Side-chain swaps in a minibinder against a FeoA-like protein

The target was the ferrous iron transporter FeoA-like domain-containing protein from Enterococcaceae.

Target sequence: MIKLTECRLNHVYEFVSFEGARHYQRHLRHLGLRVGTPVIVLKNDVTQPIIVSFKGTKIGLDQDLAANIRVCEADIEETGHLKKLSDIEIGKIVQVVDFSVKGAVKRRLMDMGMTKGTALKIKSFAPLGDPIEINLRGYDLSLRKAEAALIIVKEV

Starting binder sequence: GESELLRLIREIAERFGGRVRFILDPEIRDIPEARRKVRRFAEAIEPDDGDVIYVMFLPPASRRRQ

Folding the sequences together gives this model.
Amino acid sequence: MIKLTECRLNHVYEFVSFEGARHYQRHLRHLGLRVGTPVIVLKNDVTQPIIVSFKGTKIGLDQDLAANIRVCEADIEETGHLKKLSDIEIGKIVQVVDFSVKGAVKRRLMDMGMTKGTALKIKSFAPLGDPIEINLRGYDLSLRKAEAALIIVKEV
Amino acid sequence: GESELLRLIREIAERFGGRVRFILDPEIRDIPEARRKVRRFAEAIEPDDGDVIYVMFLPPASRRRQ
Repeated sequence: MIKLTECRLNHVYEFVSFEGARHYQRHLRHLGLRVGTPVIVLKNDVTQPIIVSFKGTKIGLDQDLAANIRVCEADIEETGHLKKLSDIEIGKIVQVVDFSVKGAVKRRLMDMGMTKGTALKIKSFAPLGDPIEINLRGYDLSLRKAEAALIIVKEV
Repeated sequence: GESELLRLIREIAERFGGRVRFILDPEIRDIPEARRKVRRFAEAIEPDDGDVIYVMFLPPASRRRQ
């Protein structure tokens, strides 16, 4: 279990607990923050609010407040909800779980930033459904549909 | 002062079509710092489909620290 302020950027974690004033706890719950809720830290400059995503909602939290939030690594071993990235709808956020390929192709995908636990968002499809534009680690990347089909993901 | 913080928050909310909300601790004492954080946060964000942005601030913990 770690503090929200200690998370890796663009990596999927799960909410565990919050220690703080009841009005903050109440408001965070109304925003959808519950035990097990997927959380992704998008930006963390210690001189400004931390930017966090709670399943499609972006929230800026003061550093002192964020330090009172505890999270854990998201369970990427779950197999009941896995899909190919090529089958994910536009606008969805997913977590990289595995690859259906080994060797040089897998290594090339990982070198592009597609490592296990990484958050991706489907931004758009070209008119013919290929290539696919995704947001990965804060930058846009185009993948061929065949490449996306090799990436196994879980919806967050 | 405080009125300038609220004015800045209002300007940002209008810029983003009301999709940005701010939650401030009523015990905030360092208004210039709060204004800087709000301004820097607004510079770092972009509106996306369906996104709702909240900013929460706590009073500085070190106000009485030795």

All structures and binding effects described here were predicted, and nothing was measured.

1. Ala44Tyr/Met56His was computed to be about neutral against the starting design, which remained the incumbent. In the binder's second helix, Tyr44 kept a backbone hydrogen bond to target Lys43 and added packing against Lys43, Asp45 and Gln48. In its second strand, His56 lost methionine's packing against target Tyr24, Leu28 and Leu61 and its backbone bond to Asp62. A gain at one site may have offset a loss at the other.

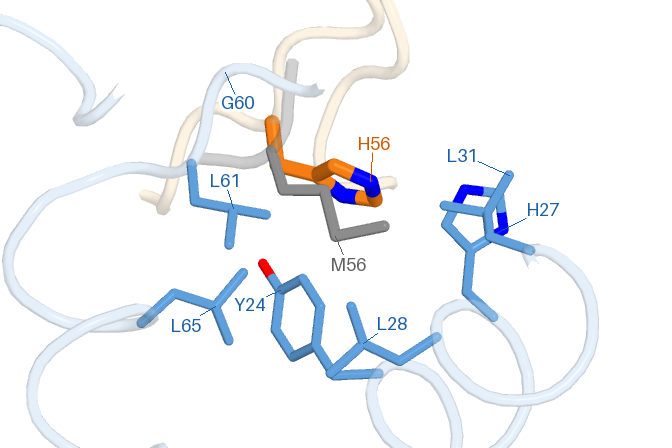
Met56His near target Tyr24, His27, Leu28 and Leu61, with the old side chain gray, the new one orange and target residues blue. The close-ups each come from a single predicted structure, whose polar contacts are dashed; the text goes by what most predictions agree on, which may be fewer bonds.

2. Asp51Asn/Val55Ser/Leu58Met was neither favored nor disfavored by the calculation, and was not kept. In the binder's loops, uncharged Asn51 gave up the salt bridge to target Lys58, and Met58 lost most of leucine's packing. The binder shifted, however: strand residue Ser55 hydrogen-bonded to target His27 and Gly60, and binder Asp49 paired with target Lys58, perhaps compensating.

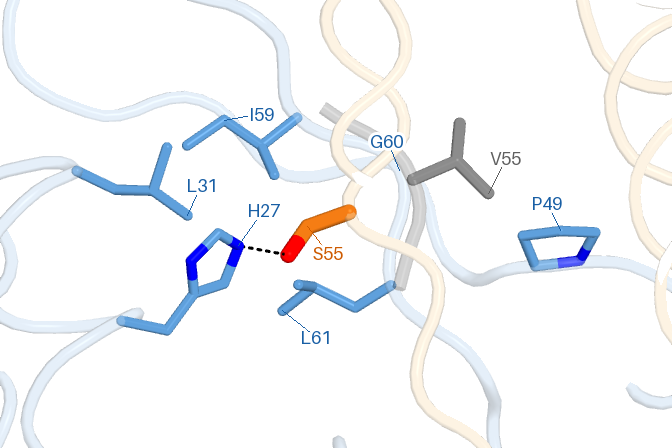
Val55Ser near target His27, Ile59 and Gly60.

3. Leu6Gln/Ile45Leu/Asp51Glu was strongly favored by the calculation and became the incumbent. Binder position 6, in the first helix, had no steady target contact before or after, and loop residue Leu45 only grazed target Pro49 and Ile51. Glu51 kept aspartate's packing and salt bridge with target Lys58, where its extra methylene may have allowed better geometry. Elsewhere, binder Pro26 gained packing against target His23, and binder Ala44 against Pro49. These modest changes did not fully explain so large a gain, and no swap could be credited alone.

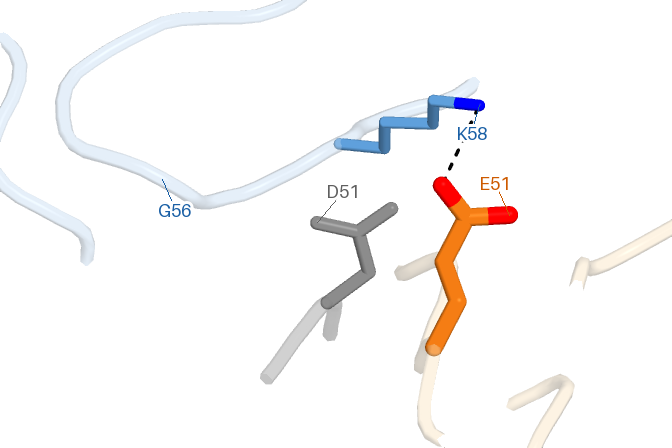
Asp51Glu beside target Gly56 and Lys58.

4. Asp25Leu/Phe41Val/Leu58Gly was computed to be highly unfavorable. Binder loop residue Leu25 lay against target Tyr24 and His27, but its hydrocarbon side chain could not replace aspartate's hydrogen bonds to His23 and Tyr24. In the second helix, the smaller Val41 lost contact with target Asp62. Gly58, lacking a side chain, surrendered the packing against target Tyr24, Asp64 and Leu65.

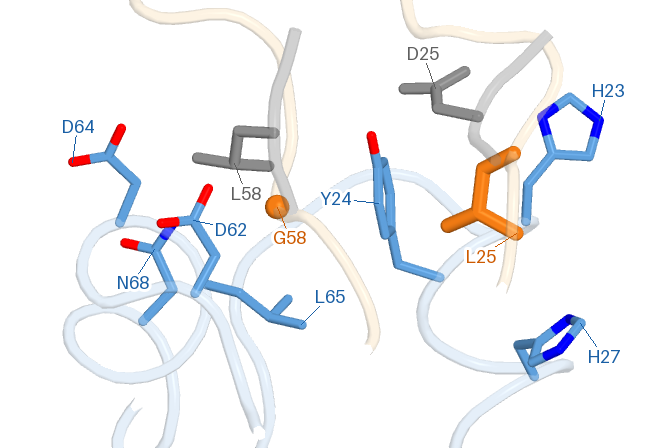
Leu58Gly and Asp25Leu with target His23, Tyr24, Asp64 and Leu65.

5. Tyr54Asp/Phe57Arg was strongly disfavored by the calculation. In the incumbent, strand residue Tyr54 rested against target Leu31 and Thr57 while its backbone paired with Lys58 and Gly60, and binder loop residue Phe57 lay against target Asp62. The candidate could not be placed reliably, so its contacts were unknown. Putting a charge beside the nonpolar Leu31 was one plausible cost.

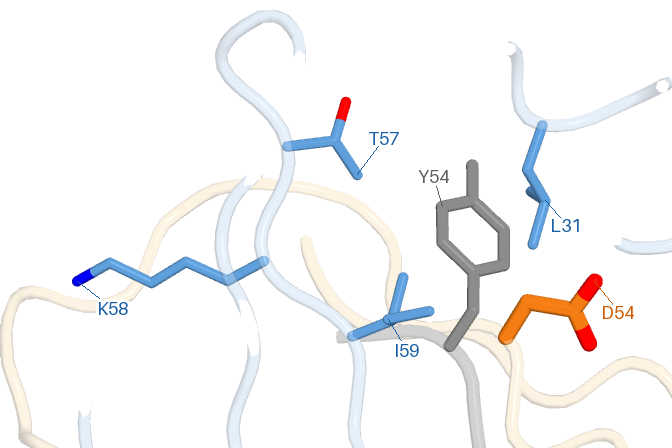
Tyr54Asp with target Leu31, Thr57, Lys58 and Ile59.

6. Phe41Ala/Glu51Asp/Tyr54Val was computed to be very unfavorable. Every swap shortened a binder side chain. Ala41 still reached target Pro49 but not Asp62, Asp51 lost the salt bridge to target Lys58, and Val54 lost tyrosine's packing and backbone pairing. Valine generally suits strands, so the lost pairing suggested that strand preference alone was not enough here.

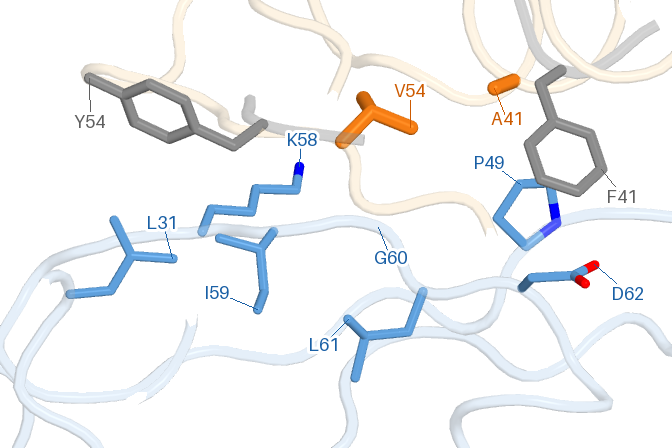
Tyr54Val and Phe41Ala with target Leu31, Pro49, Gly60 and Asp62.

7. Ala44Val/Val52Thr was disfavored by the calculation. Binder Val44 touched target Gln48 and Pro49 as alanine had, and loop residue Thr52, like the valine before it, only brushed target Lys58. The contacts did not explain the decline or show which swap caused it.

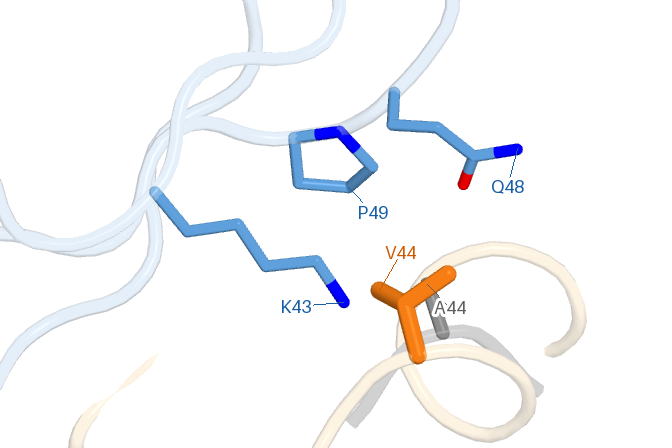
Ala44Val near target Lys43, Gln48 and Pro49.

8. Ile12Leu/Ala44Ile/Tyr54Trp was computed to be unfavorable by a wide margin. Binder position 12, in the first helix, made no lasting target contact either way, while Ile44 traded target Gln48 for Ile51. Trp54 met target Ile51 and Lys58 instead of Leu31 and Thr57, and its backbone no longer paired with the target strand. Binder Met56 also lost its backbone bond to target Asp62, suggesting that the added bulk disturbed the alignment of the strands.

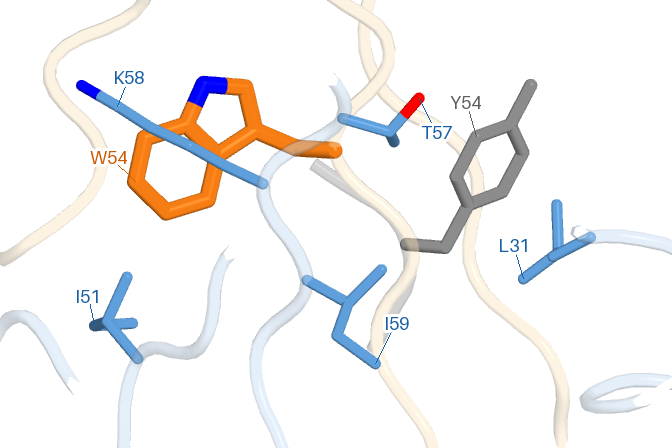
Tyr54Trp with target Leu31, Ile51 and Lys58.

9. Pro26Gln/Phe57Tyr was heavily disfavored by the calculation. Binder Gln26 lost proline's contact with target His23, and neighboring binder Asp25 stopped packing against target His23 and Tyr24. Proline restricts the backbone and may have held this loop in shape. Tyr57 kept the backbone hydrogen bond to target Tyr24 but no longer lay against Asp62, so either swap could have contributed.

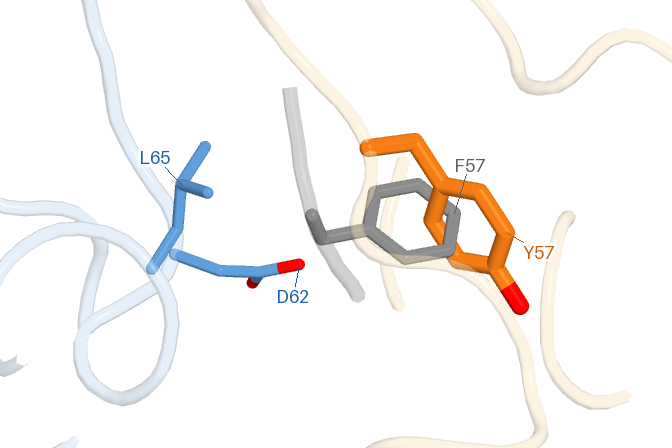
Phe57Tyr beside target Asp62 and Leu65.

10. Pro26Asp/Met56Arg was computed to be highly unfavorable, and no dependable model of the complex emerged. In the incumbent, Pro26 touched target His23, while Met56 nestled among target Tyr24, His27, Leu28 and Leu61. That largely nonpolar pocket had tolerated histidine in candidate 1, but may have been unable to bury a long, charged arginine. Losing the proline was another possible cost.

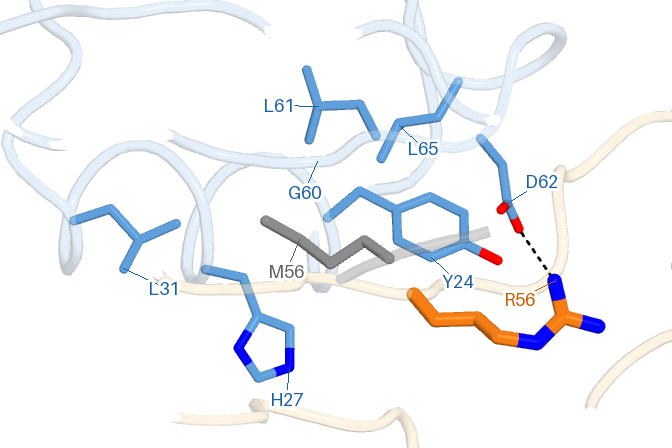
Met56Arg with target Tyr24, His27, Leu61 and Leu65.

11. Ile31Thr/Ala44Val was computed to be favorable, and both swaps joined the incumbent. Binder loop position 31 had no steady target contact with either residue. Val44 kept its packing against target Gln48 and Pro49, reached Ile51 and made a backbone hydrogen bond to Lys43. Nearby, binder Arg40 gained contact with target Pro49, and binder Phe41 with target Gly60 and Leu61. Valine plausibly filled this nonpolar patch better than alanine, but the same swap had appeared in the disfavored candidate 7. Its companions evidently mattered: Thr52 may have hurt there, or Thr31 helped indirectly here.

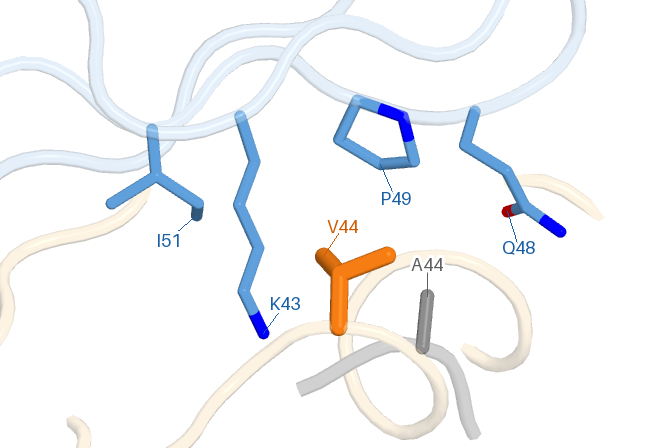
Ala44Val with target Lys43, Gln48, Pro49 and Ile51.

12. Asp48Leu/Ile53Val/Tyr54Gln was strongly disfavored by the calculation relative to the new incumbent. Binder loop residue Leu48 touched target Ile51 but forfeited aspartate's salt bridges to Lys58 and Lys121. In the binder's second strand, Val53 only skimmed target Lys58 and Ile59, where isoleucine had packed, and Gln54 lost both the contact with target Leu31 and the backbone pairing. The new hydrophobic contact apparently could not repay these losses.

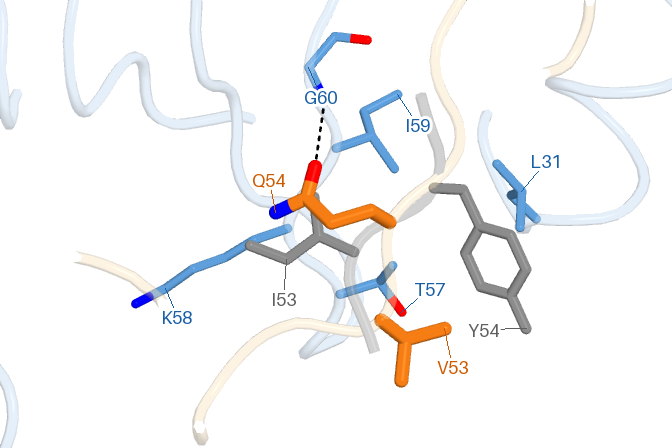
Tyr54Gln and Ile53Val with target Leu31, Lys58, Ile59 and Gly60.

13. Lys37Arg/Asp48Met/Tyr54Leu was computed to be very unfavorable. In the binder's second helix, Arg37 kept the salt bridge to target Asp62 but not Asp64. Uncharged Met48 could only pack against target Lys58, and Leu54 left target Leu31 for Gly60. The binder shifted, and backbone pairing passed from its position 54 to Ile53 and Val55, suggesting that the strand had slipped into a less suitable register.

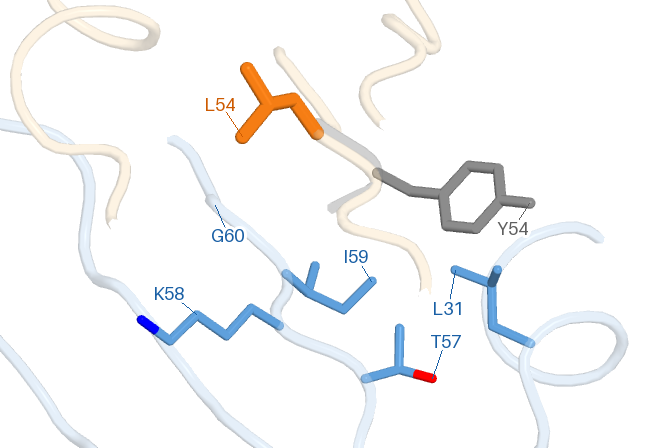
Tyr54Leu near target Leu31, Lys58 and Gly60.

14. Pro26His/Arg40Trp/Phe41Leu was sharply disfavored by the calculation. On the binder's second helix, Trp40 spread across target Lys43, Asp45, Gln48 and Pro49 but lost arginine's hydrogen bond to the Thr47 backbone. Leu41 retained only target Pro49 from phenylalanine's broad footprint. His26 lost contact with target His23, and binder Asp25 let go of target Tyr24. The large new ring seemingly could not make up for losses spread across the interface.

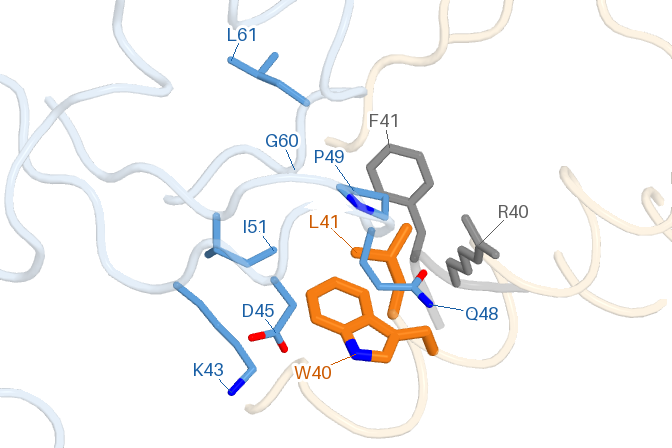
Arg40Trp and Phe41Leu with target Lys43, Gln48, Pro49 and Leu61.

15. Val44Ala/Leu45Ile/Tyr54Trp, which undid two earlier swaps, was computed to be strongly unfavorable. Binder Ala44 kept only the contact with target Ile51, and binder Ile45 had no steady partner. As in candidate 8, Trp54 lay against target Ile51 and Lys58, giving up Leu31 and the backbone pairing. The repetition cast suspicion on tryptophan without isolating its effect.

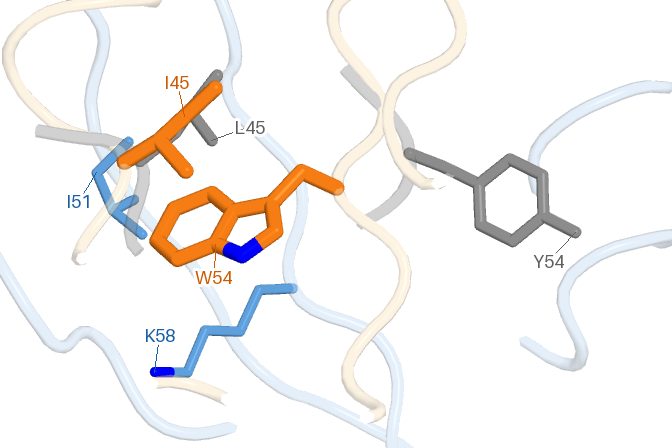
Tyr54Trp and Leu45Ile near target Ile51 and Lys58, with the old binder superimposed on the new pose.

16. Ile23Gln/Phe57Met/Leu58Val was disfavored by the calculation, and by a large margin. All three swaps lay in binder loops. Polar Gln23 scarcely reached target His27, whose ring isoleucine had packed against. Met57 lost the backbone hydrogen bond to target Tyr24 and the packing against Asp62. Val58 preserved much of leucine's role, exchanging target Asp64 for Asp62, so the clearer contact losses were at binder positions 23 and 57.

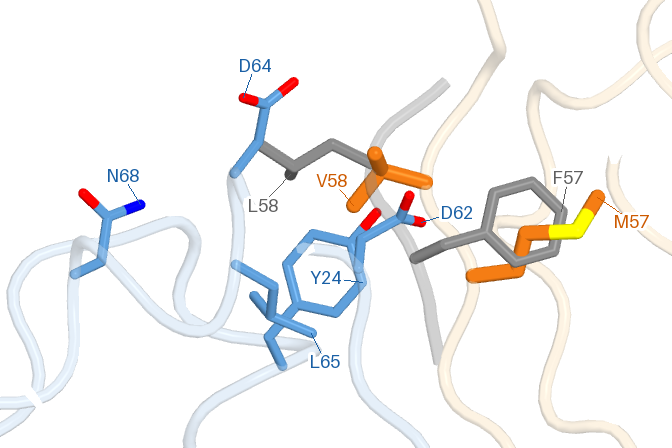
Leu58Val and Phe57Met with target Tyr24, Asp62, Asp64 and Leu65.

17. Arg40Tyr/Val44Thr/Glu51Asp was computed to be unfavorable. The binder shifted, with Tyr40 covering target Gln48, Pro49 and Ile51, and Thr44 moving its backbone hydrogen bond from target Lys43 to Lys58. The shorter Asp51 lost the salt bridge to target Lys58, as in candidate 6. Binder Arg36 gained hydrogen bonds to target Thr47 and Gln48, but weakened contact with target His23 and Tyr24 may have helped tip the balance.

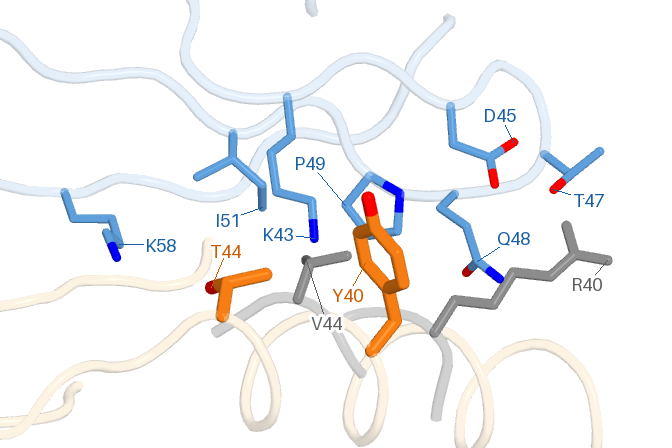
Arg40Tyr and Val44Thr with target Lys43, Gln48, Pro49, Ile51 and Lys58.

18. Tyr54Trp/Met56Tyr was strongly disfavored by the calculation. This time binder Trp54 stayed against target Leu31, though it lost the backbone bond to Lys58. Tyr56 kept methionine's contacts, added target Tyr24 and Ile59, and hydrogen-bonded to His27. However, binder Asp25 lost its side-chain hydrogen bonds to target His23 and Tyr24. The enlarged strand residues may have crowded that loop, so richer local contacts did not mean better predicted binding.

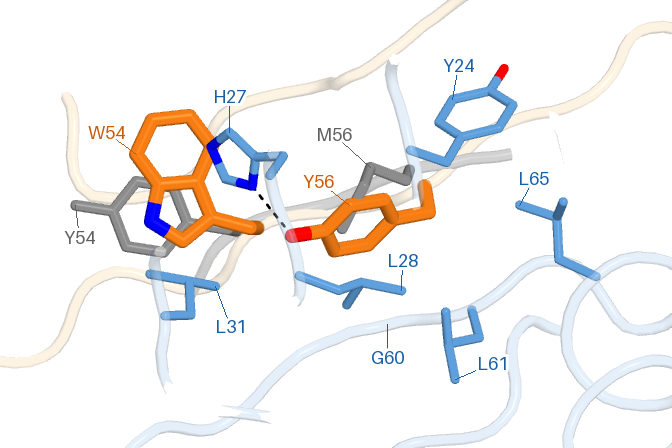
Met56Tyr and Tyr54Trp with target Tyr24, His27, Leu28 and Leu31.

The best design overall was candidate 11, carrying Leu6Gln/Ile31Thr/Ala44Val/Ile45Leu/Asp51Glu. The calculation strongly favored it over the start, and its interface was predicted with confidence.

Final binder sequence: GESELQRLIREIAERFGGRVRFILDPEIRDTPEARRKVRRFAEVLEPDDGEVIYVMFLPPASRRRQ

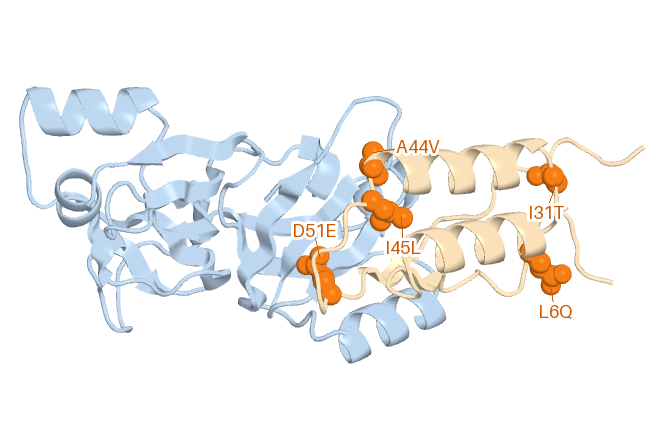
The final complex, with the target pale blue, the binder pale orange and side chains that differ from the start as orange spheres.

Because swaps always came in groups, the preferences at single positions were inferences. The predictions favored a binder strand whose backbone paired with target Lys58, Gly60 and Asp62. That strand did best with nonpolar Ile53 against target Lys58 and Ile59, aromatic Tyr54 against target Leu31, and flexible Met56 among target His27, Leu28 and Leu61. Hydrophobic binder Phe57 and Leu58 extended the contact to target Tyr24, Asp62 and Leu65. Around target His23, Tyr24 and His27, the preferred binder loop offered nonpolar Ile23, hydrogen-bonding Asp25 and rigid Pro26.

On the binder's second helix, the predictions favored aromatic Phe41 and compact Val44 over target Pro49, with Arg40 bonding to the target backbone. They also favored complementary charges: binder Lys37 facing target Asp62 and Asp64, binder Asp48 facing target Lys58 and Lys121, and glutamate rather than aspartate at binder position 51, also facing Lys58.

The changes to avoid, as predicted, were those that disturbed this arrangement. Every candidate that replaced binder Tyr54, Phe41, Phe57, Pro26 or Asp48 was strongly disfavored, even when the replacement was chemically similar or new contacts appeared elsewhere.